# Side-chain replacements in a minibinder against ribosomal protein uL18

An exposed tyrosine sits amid the strands that form this site on large ribosomal subunit protein uL18, with a second tyrosine, a glutamine and several polar loop residues nearby. The binder is a 70-residue helical minibinder.

Target sequence: MAAKRLTGRLRRKRRVRQKVQGTEGRPRLTVYRSLNHIYAQVINDRTGQTLAAASTLSKELQGKLKATGNSGAAQAVGELVAQKALERGIKKVVFDRNGFLYHGRIKKLAEAARQKGLEF

Starting binder: QEEEDENLSPEARERRNRRILRELRRELRNAKEPENREVISDWFRNMARERGPELVRAVERVIEEERRLQ

Structure prediction before any mutation:
Amino acid sequence: MAAKRLTGRLRRKRRVRQKVQGTEGRPRLTVYRSLNHIYAQVINDRTGQTLAAASTLSKELQGKLKATGNSGAAQAVGELVAQKALERGIKKVVFDRNGFLYHGRIKKLAEAARQKGLEF
Amino acid sequence: QEEEDENLSPEARERRNRRILRELRRELRNAKEPENREVISDWFRNMARERGPELVRAVERVIEEERRLQ
């Protein structure tokens, strides 16, 4: 069920933000930044299947981060999601910043994923 | 990393699951946009599938409960 009512700002955010769709050969790398955590997923939009996922809640990162909401955490999440995607043979993705501006933690995550070997 | 999931005792598994569900509720309640709640939900669903059907059911229950409170 769609949301019953959206504010003008919320509606503009959805409309202005391009809906990024992965193609068959390039799944979508999407991100989300909450107050406490950073999430990344690589999704096959045709099937709805998550092909790789990482976050500051991932067991691989527990005990390795001083804080979960800073640039270092974003870098770690970017490296981890890229590693998982590459292990599945996924090299090319379409980056979906999910309405966040391309700076700060979002930029750091994306740069780390690229340095690890993802193309986008 | 604390413990391997596959080797957890039943009691440790229950503690882990309670912590995961608590965090899921917190994240869903703090997210303002439906799209952001869906990203959170998908992440937790994927993680739960790798841990077993018991956690999958619990995660789905929490997601539905939080959706209905909207």

Every structure and binding effect described here is computed, not measured. Each trial makes replacements in the template, meaning the best binder so far.

1. E23N, E27L and W43F are made together. Binder E23 hydrogen-bonds to target H37, binder E27 to target S34 and Y39, and binder W43 lies across target Y39, Q41, A54, S55, L57 and S58. The set is likely, relative to the template, detrimental to predicted binding. The variant cannot be placed reliably, and no single replacement can be blamed.

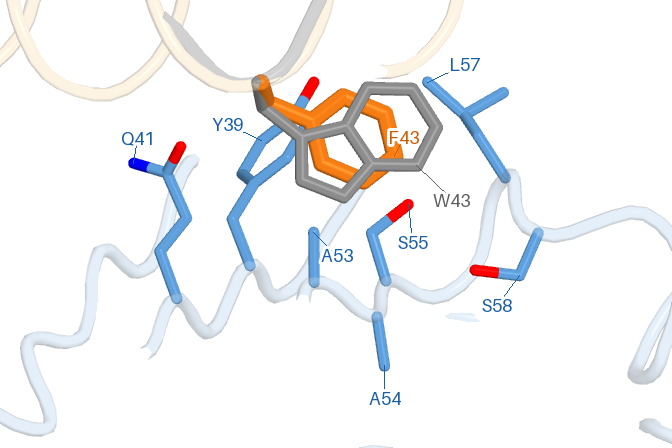
W43F is overlaid on the template's pose near target Y39, Q41 and L57, with the old side chain gray, the new one orange and target residues blue. Here and below, any dashes link polar atoms that lie close in one sampled model; the text counts only contacts that most of the models share.

2. Q1K, E27T and I40W alter residues that touch, respectively, target K59, the S34 and Y39 pair, and Y32. The prediction is a large regression from the template, with no dependable pose. Threonine may be too short for the glutamate's hydrogen bonds, and tryptophan may crowd target Y32.

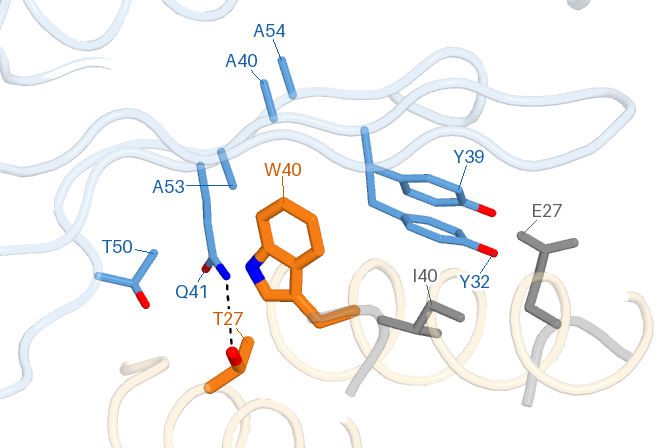
I40W and E27T are shown with target Y32, Y39 and Q41.

3. E27L, V39I and R51Q replace the same glutamate, a valine that meets target Y32 and Q41, and an arginine that grazes target K59. In the model, the variant performs far worse than the template and has no clear placement. Leucine's side chain cannot hydrogen-bond to target S34 or Y39, which may contribute.

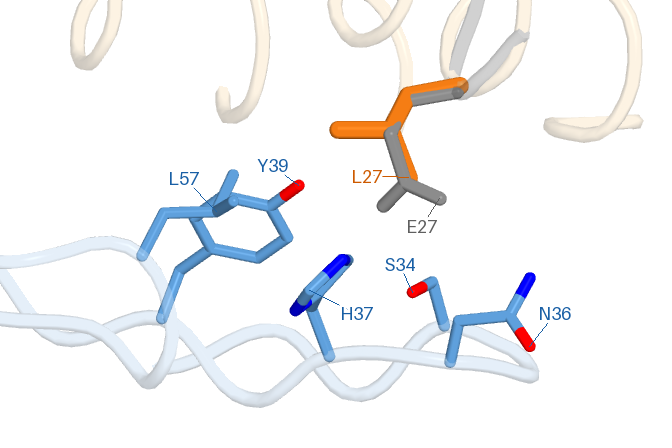
E27L is overlaid on the template's pose beside target S34, H37 and Y39.

4. Q1D, D5R and R51G all concern target K59, which binder Q1 rests against, D5 pairs with by charge and R51 brushes. Here the replacements keep predicted binding about steady, and the template stays. None of the new residues holds a target contact, suggesting that the salt bridge from the binder's N-terminal loop is worth little.

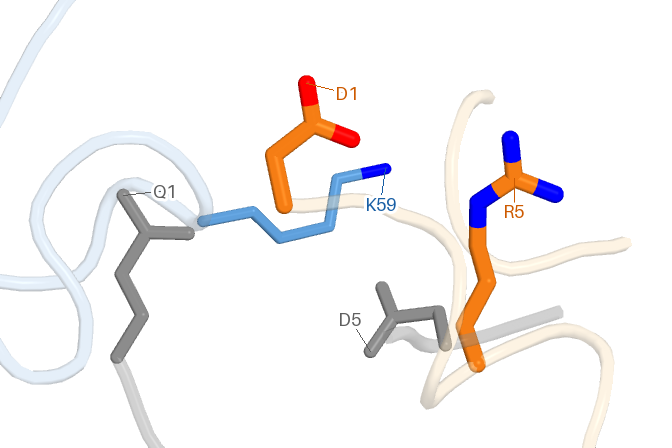
Q1D and D5R appear near target K59, with the old binder overlaid on the new pose.

5. Q1H, N30H and E35W affect a contact with target K59, a faint one with N36 and a salt bridge with R14. The combination compromises predicted affinity and leaves the pose uncertain. Trading a charge pair for a bulky ring is a plausible cost, though it is not isolated here.

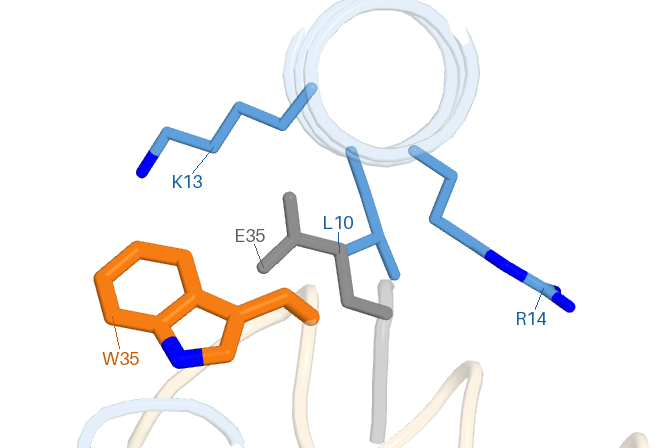
E35W is shown with target L10, K13 and R14.

6. E27H, A31I and I40L change the partner of target S34 and Y39, along with two neighbors of target Y32. The set is predicted to be strongly detrimental to binding relative to the template. No trustworthy pose emerges. Histidine can form hydrogen bonds, but perhaps not with a carboxylate's geometry, and either aliphatic replacement could also fit poorly.

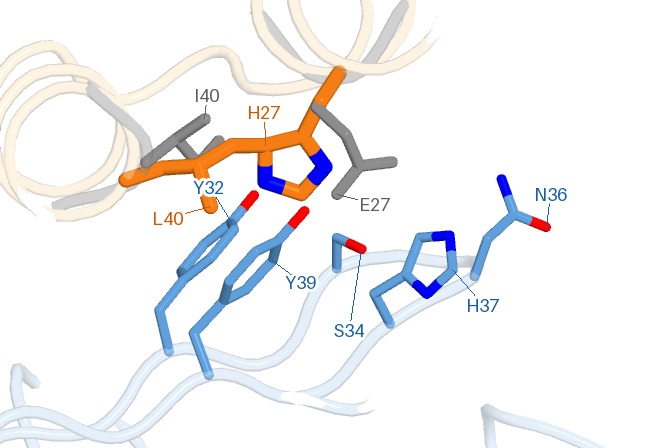
E27H and I40L are overlaid on the template's pose near target Y32, S34 and Y39.

7. E4D, V39I and W43F change a loop residue with no lasting contact, the valine by target Y32 and Q41, and the tryptophan over target Y39. The computed result is essentially no change from the template, which stays. Binder I39 packs against target Y32 and Q41, while binder F43 keeps most of the tryptophan's packing. The hydrogen bonds to target Q41 and A54 disappear, so they seem dispensable here.

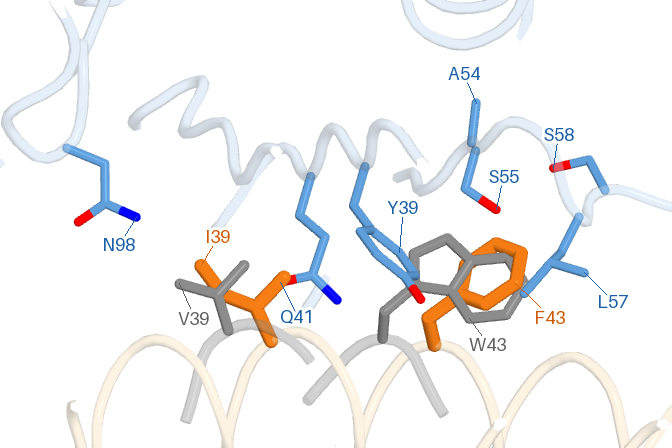
W43F and V39I are shown with target Y39, Q41 and L57.

8. W43T alone removes the ring that spans target Y39, Q41 and L57. The variant is predicted to perform far worse than the template, and its placement is unresolved. This template probably depends on nonpolar coverage that a small, polar threonine cannot give. Threonine's branched side chain also suits a helix poorly.

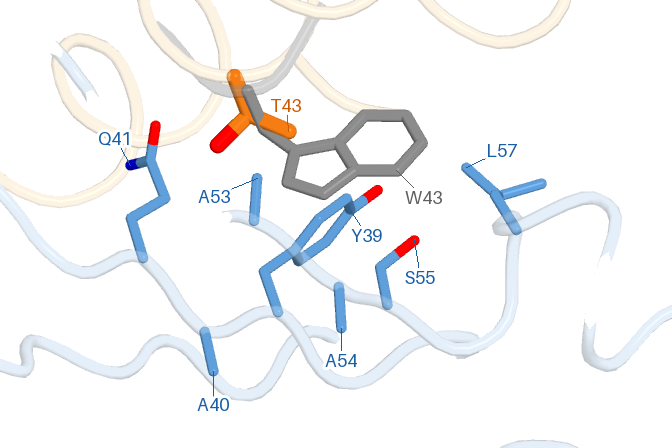
W43T is overlaid on the template's pose near target Y39, Q41 and A54.

9. E23R, R26Y and E27D replace the first helix's hydrogen-bonding partners for target H37, N36, and S34 with Y39, respectively. Here the replacements sharply lower predicted binding, leaving no reliable pose. Aspartate keeps the charge at position 27 with less reach, but the other two changes could equally disrupt this polar network.

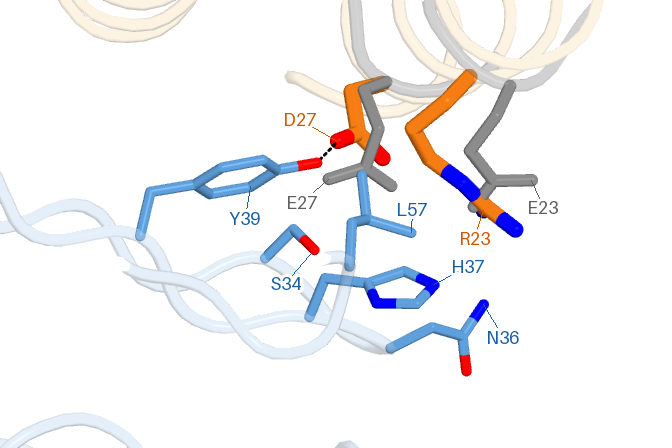
E27D and E23R are shown with target S34, H37 and Y39.

10. W43L puts an aliphatic side chain in place of the ring over target Y39, Q41 and L57. It spares predicted affinity and is not carried forward. Leucine contacts target Y32, Y39 and Q41, while binder M47 takes up target L57. This redistributed nonpolar packing may explain why leucine is tolerated where threonine is not.

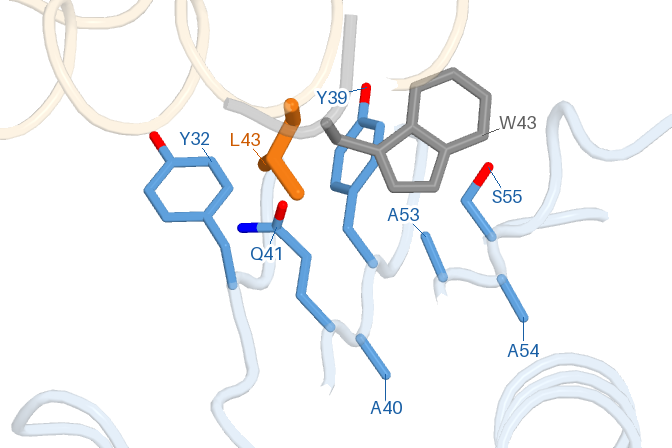
W43L is shown with target Y32, Y39 and Q41.

11. E14R, V39I and D42F change a residue with no stable contact, the valine by target Y32 and Q41, and an aspartate that just reaches target Q41. The set is likely beneficial for predicted binding, and it becomes the template. Binder F42 covers target Q41, T50 and A53, binder I39 meets target Y39 and Q41, and binder R14 remains unengaged. The phenyl ring's new packing across the strands is a plausible source of the gain, although no variant isolates it.

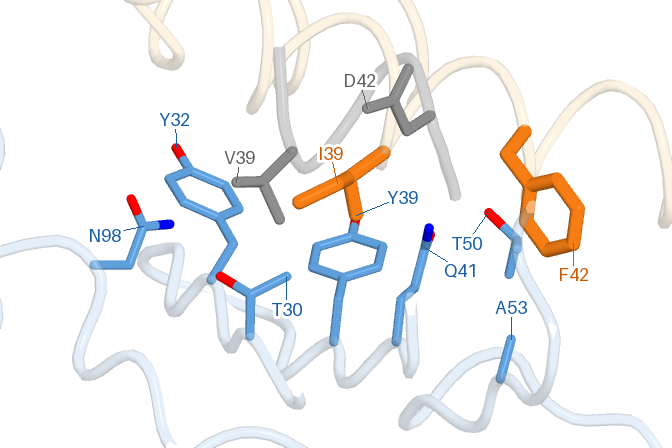
V39I and D42F are shown with target Y39, Q41, T50 and A53.

12. E27N alone replaces the glutamate bonded to target S34 and Y39. The modelled result is a large regression from the template, without a credible pose. A shorter, neutral amide probably cannot bridge the two hydroxyl groups. That reading fits the losses in every earlier trial that replaces binder E27.

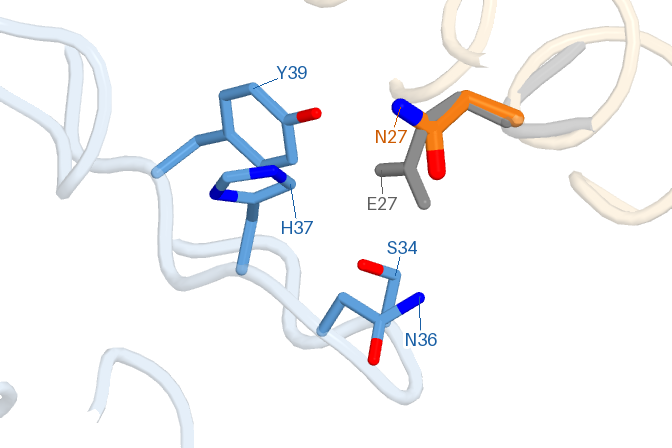
E27N is overlaid on the template's pose beside target S34 and Y39.

13. K32D and N36I replace a loop lysine with no regular partner and an asparagine that lies on target Y32 and hydrogen-bonds to target N98. The variant performs better than the template in prediction and takes its place. The pose shifts: binder D32 forms a salt bridge with target R9 and touches L10, while binder I36 stays on target Y32. An acid suits this basic stretch of the target and isoleucine suits an aromatic face, so either may help.

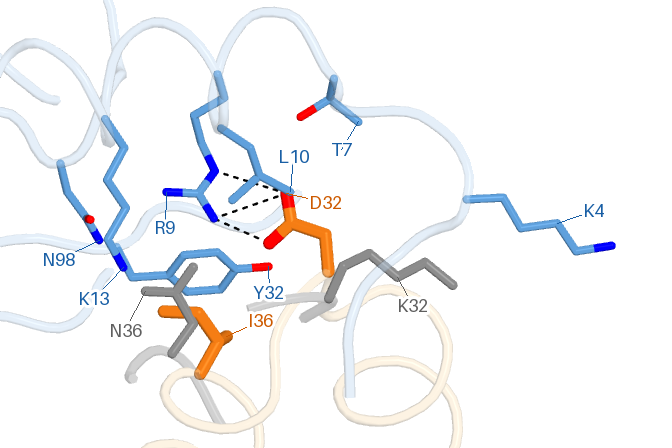
N36I and K32D are shown with target R9, L10, Y32 and N98.

14. W43L is tried on this template, where the tryptophan covers target Y39, A53, A54, S55, L57 and S58. Here it lowers predicted binding. Leucine picks up target Q41 but gives up L57 and S58. It also loses those two in trial 10 at no evident cost, so the difference may lie in the changed neighbors and pose.

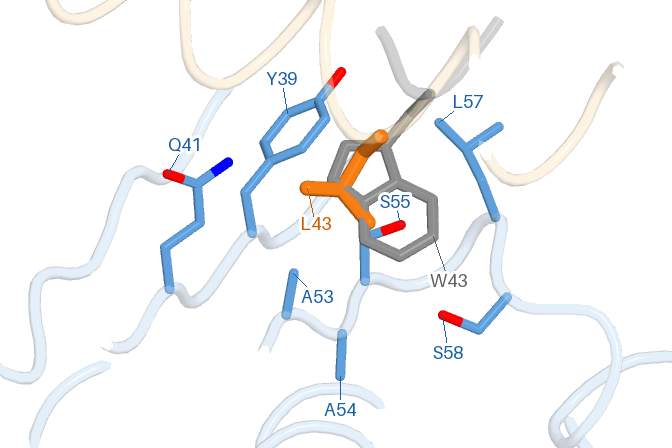
W43L is shown with target Y39, Q41, A53 and L57.

15. P34W replaces a proline near the start of the second helix that has no persistent target contact. It severely compromises predicted affinity. The tryptophan finds no partner either, and binder E23 loses its packing against target H37. These contacts hardly explain so large a drop; the proline may help set the turn between the helices.

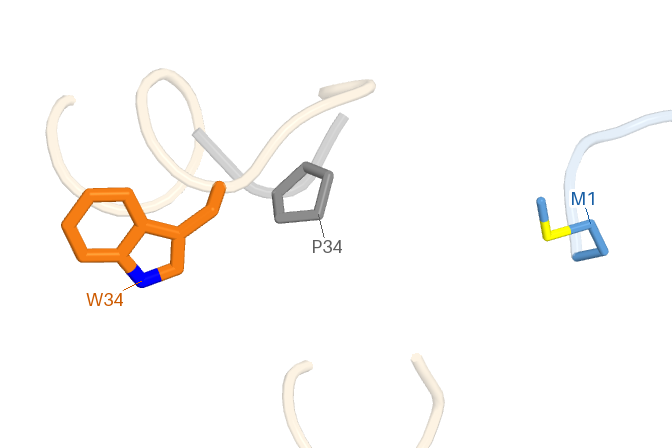
P34W is shown with target M1.

16. W43A cuts the ring over target Y39, A53, A54, S55, L57 and S58 back to a methyl group. It is expected to be beneficial for binding relative to the template, and is carried forward. Alanine touches only target Y39. Binder I40 regains target Y32, and binder E35 pairs with target R28, though close to the like-charged D96. Loop contacts with target R9 and L10 fade. With binder F42 and I36 present, a small, helix-favoring residue may let the helix settle without the ring. The contacts do not explain why alanine gains where leucine loses.

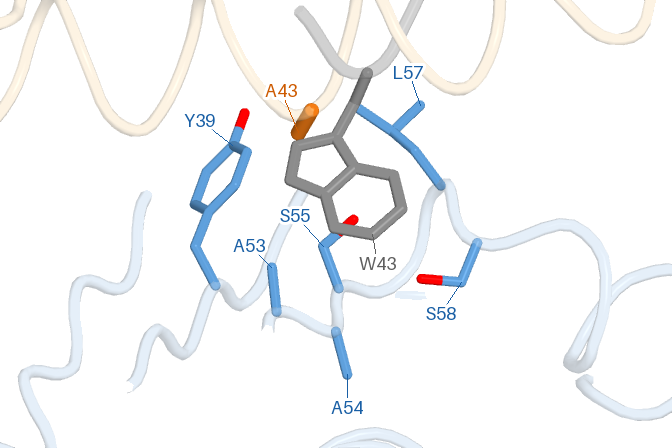
W43A is shown with target Y39, A53, A54 and L57.

17. E4D shortens an acidic loop residue that has no sustained target contact. The prediction is no appreciable change from the template, which is retained. Aspartate is likewise unengaged, which probably accounts for the result, although binder D32 returns to target L10.

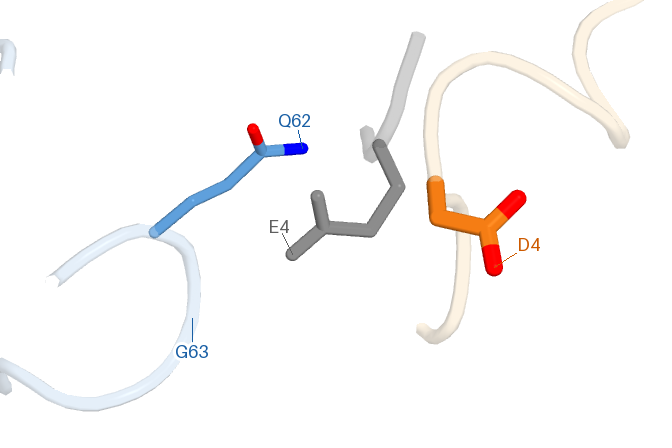
E4D is shown with target Q62 and G63.

18. A31Q, D32Y and E33W enlarge loop residues that only skim target Y32, L10 and N98, respectively. The modelled variant performs far worse than the template and cannot be positioned with confidence. The added bulk may distort the loop, and removing two acids may weaken attraction to the target's basic N-terminal region.

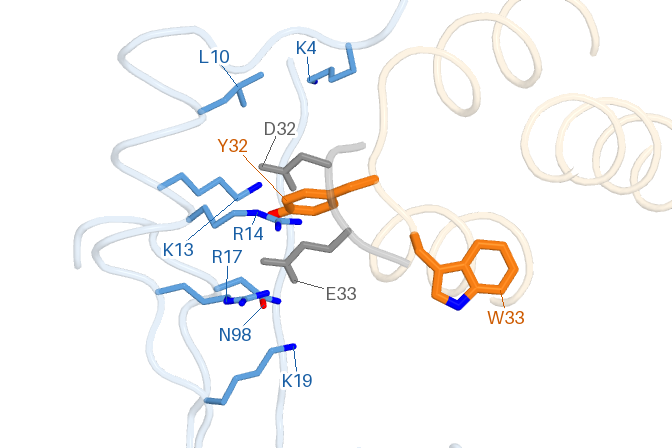
E33W and D32Y are overlaid on the template's pose near target L10, K13, R14 and N98.

The best design is the template from trial 16, carrying E14R, K32D, N36I, V39I, D42F and W43A. It is predicted to bind far better than the starting binder, and its interface is modelled with confidence.

Final binder: QEEEDENLSPEARRRRNRRILRELRRELRNADEPEIREIISFAFRNMARERGPELVRAVERVIEEERRLQ

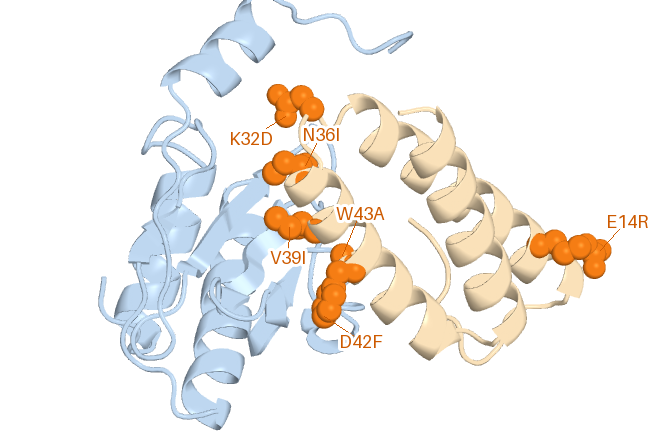
The final complex has the target in pale blue and the binder in pale orange, with side chains that differ from the start as orange spheres.

On the binder's first helix, the predictions favor a glutamate at position 27, long enough to hydrogen-bond to target S34 and Y39, with binder E23 alongside at target H37. On the second helix they favor a nonpolar face. Isoleucines at 36, 39 and 40 cover target Y32, Y39 and Q41, phenylalanine at 42 lies on target T50 and A53, and binder F44 and M47 meet target L57. At the edges, binder E35 and E50 pair with target R28 and K59.

Binder position 43 depends on its surroundings: the starting design tolerates large nonpolar side chains but not threonine, whereas the later interface does best with alanine. The binder's N-terminal loop appears to matter little. The predictions disfavor replacing binder E27, putting tryptophan in place of P34, and loading the acidic loop between the helices with bulky side chains.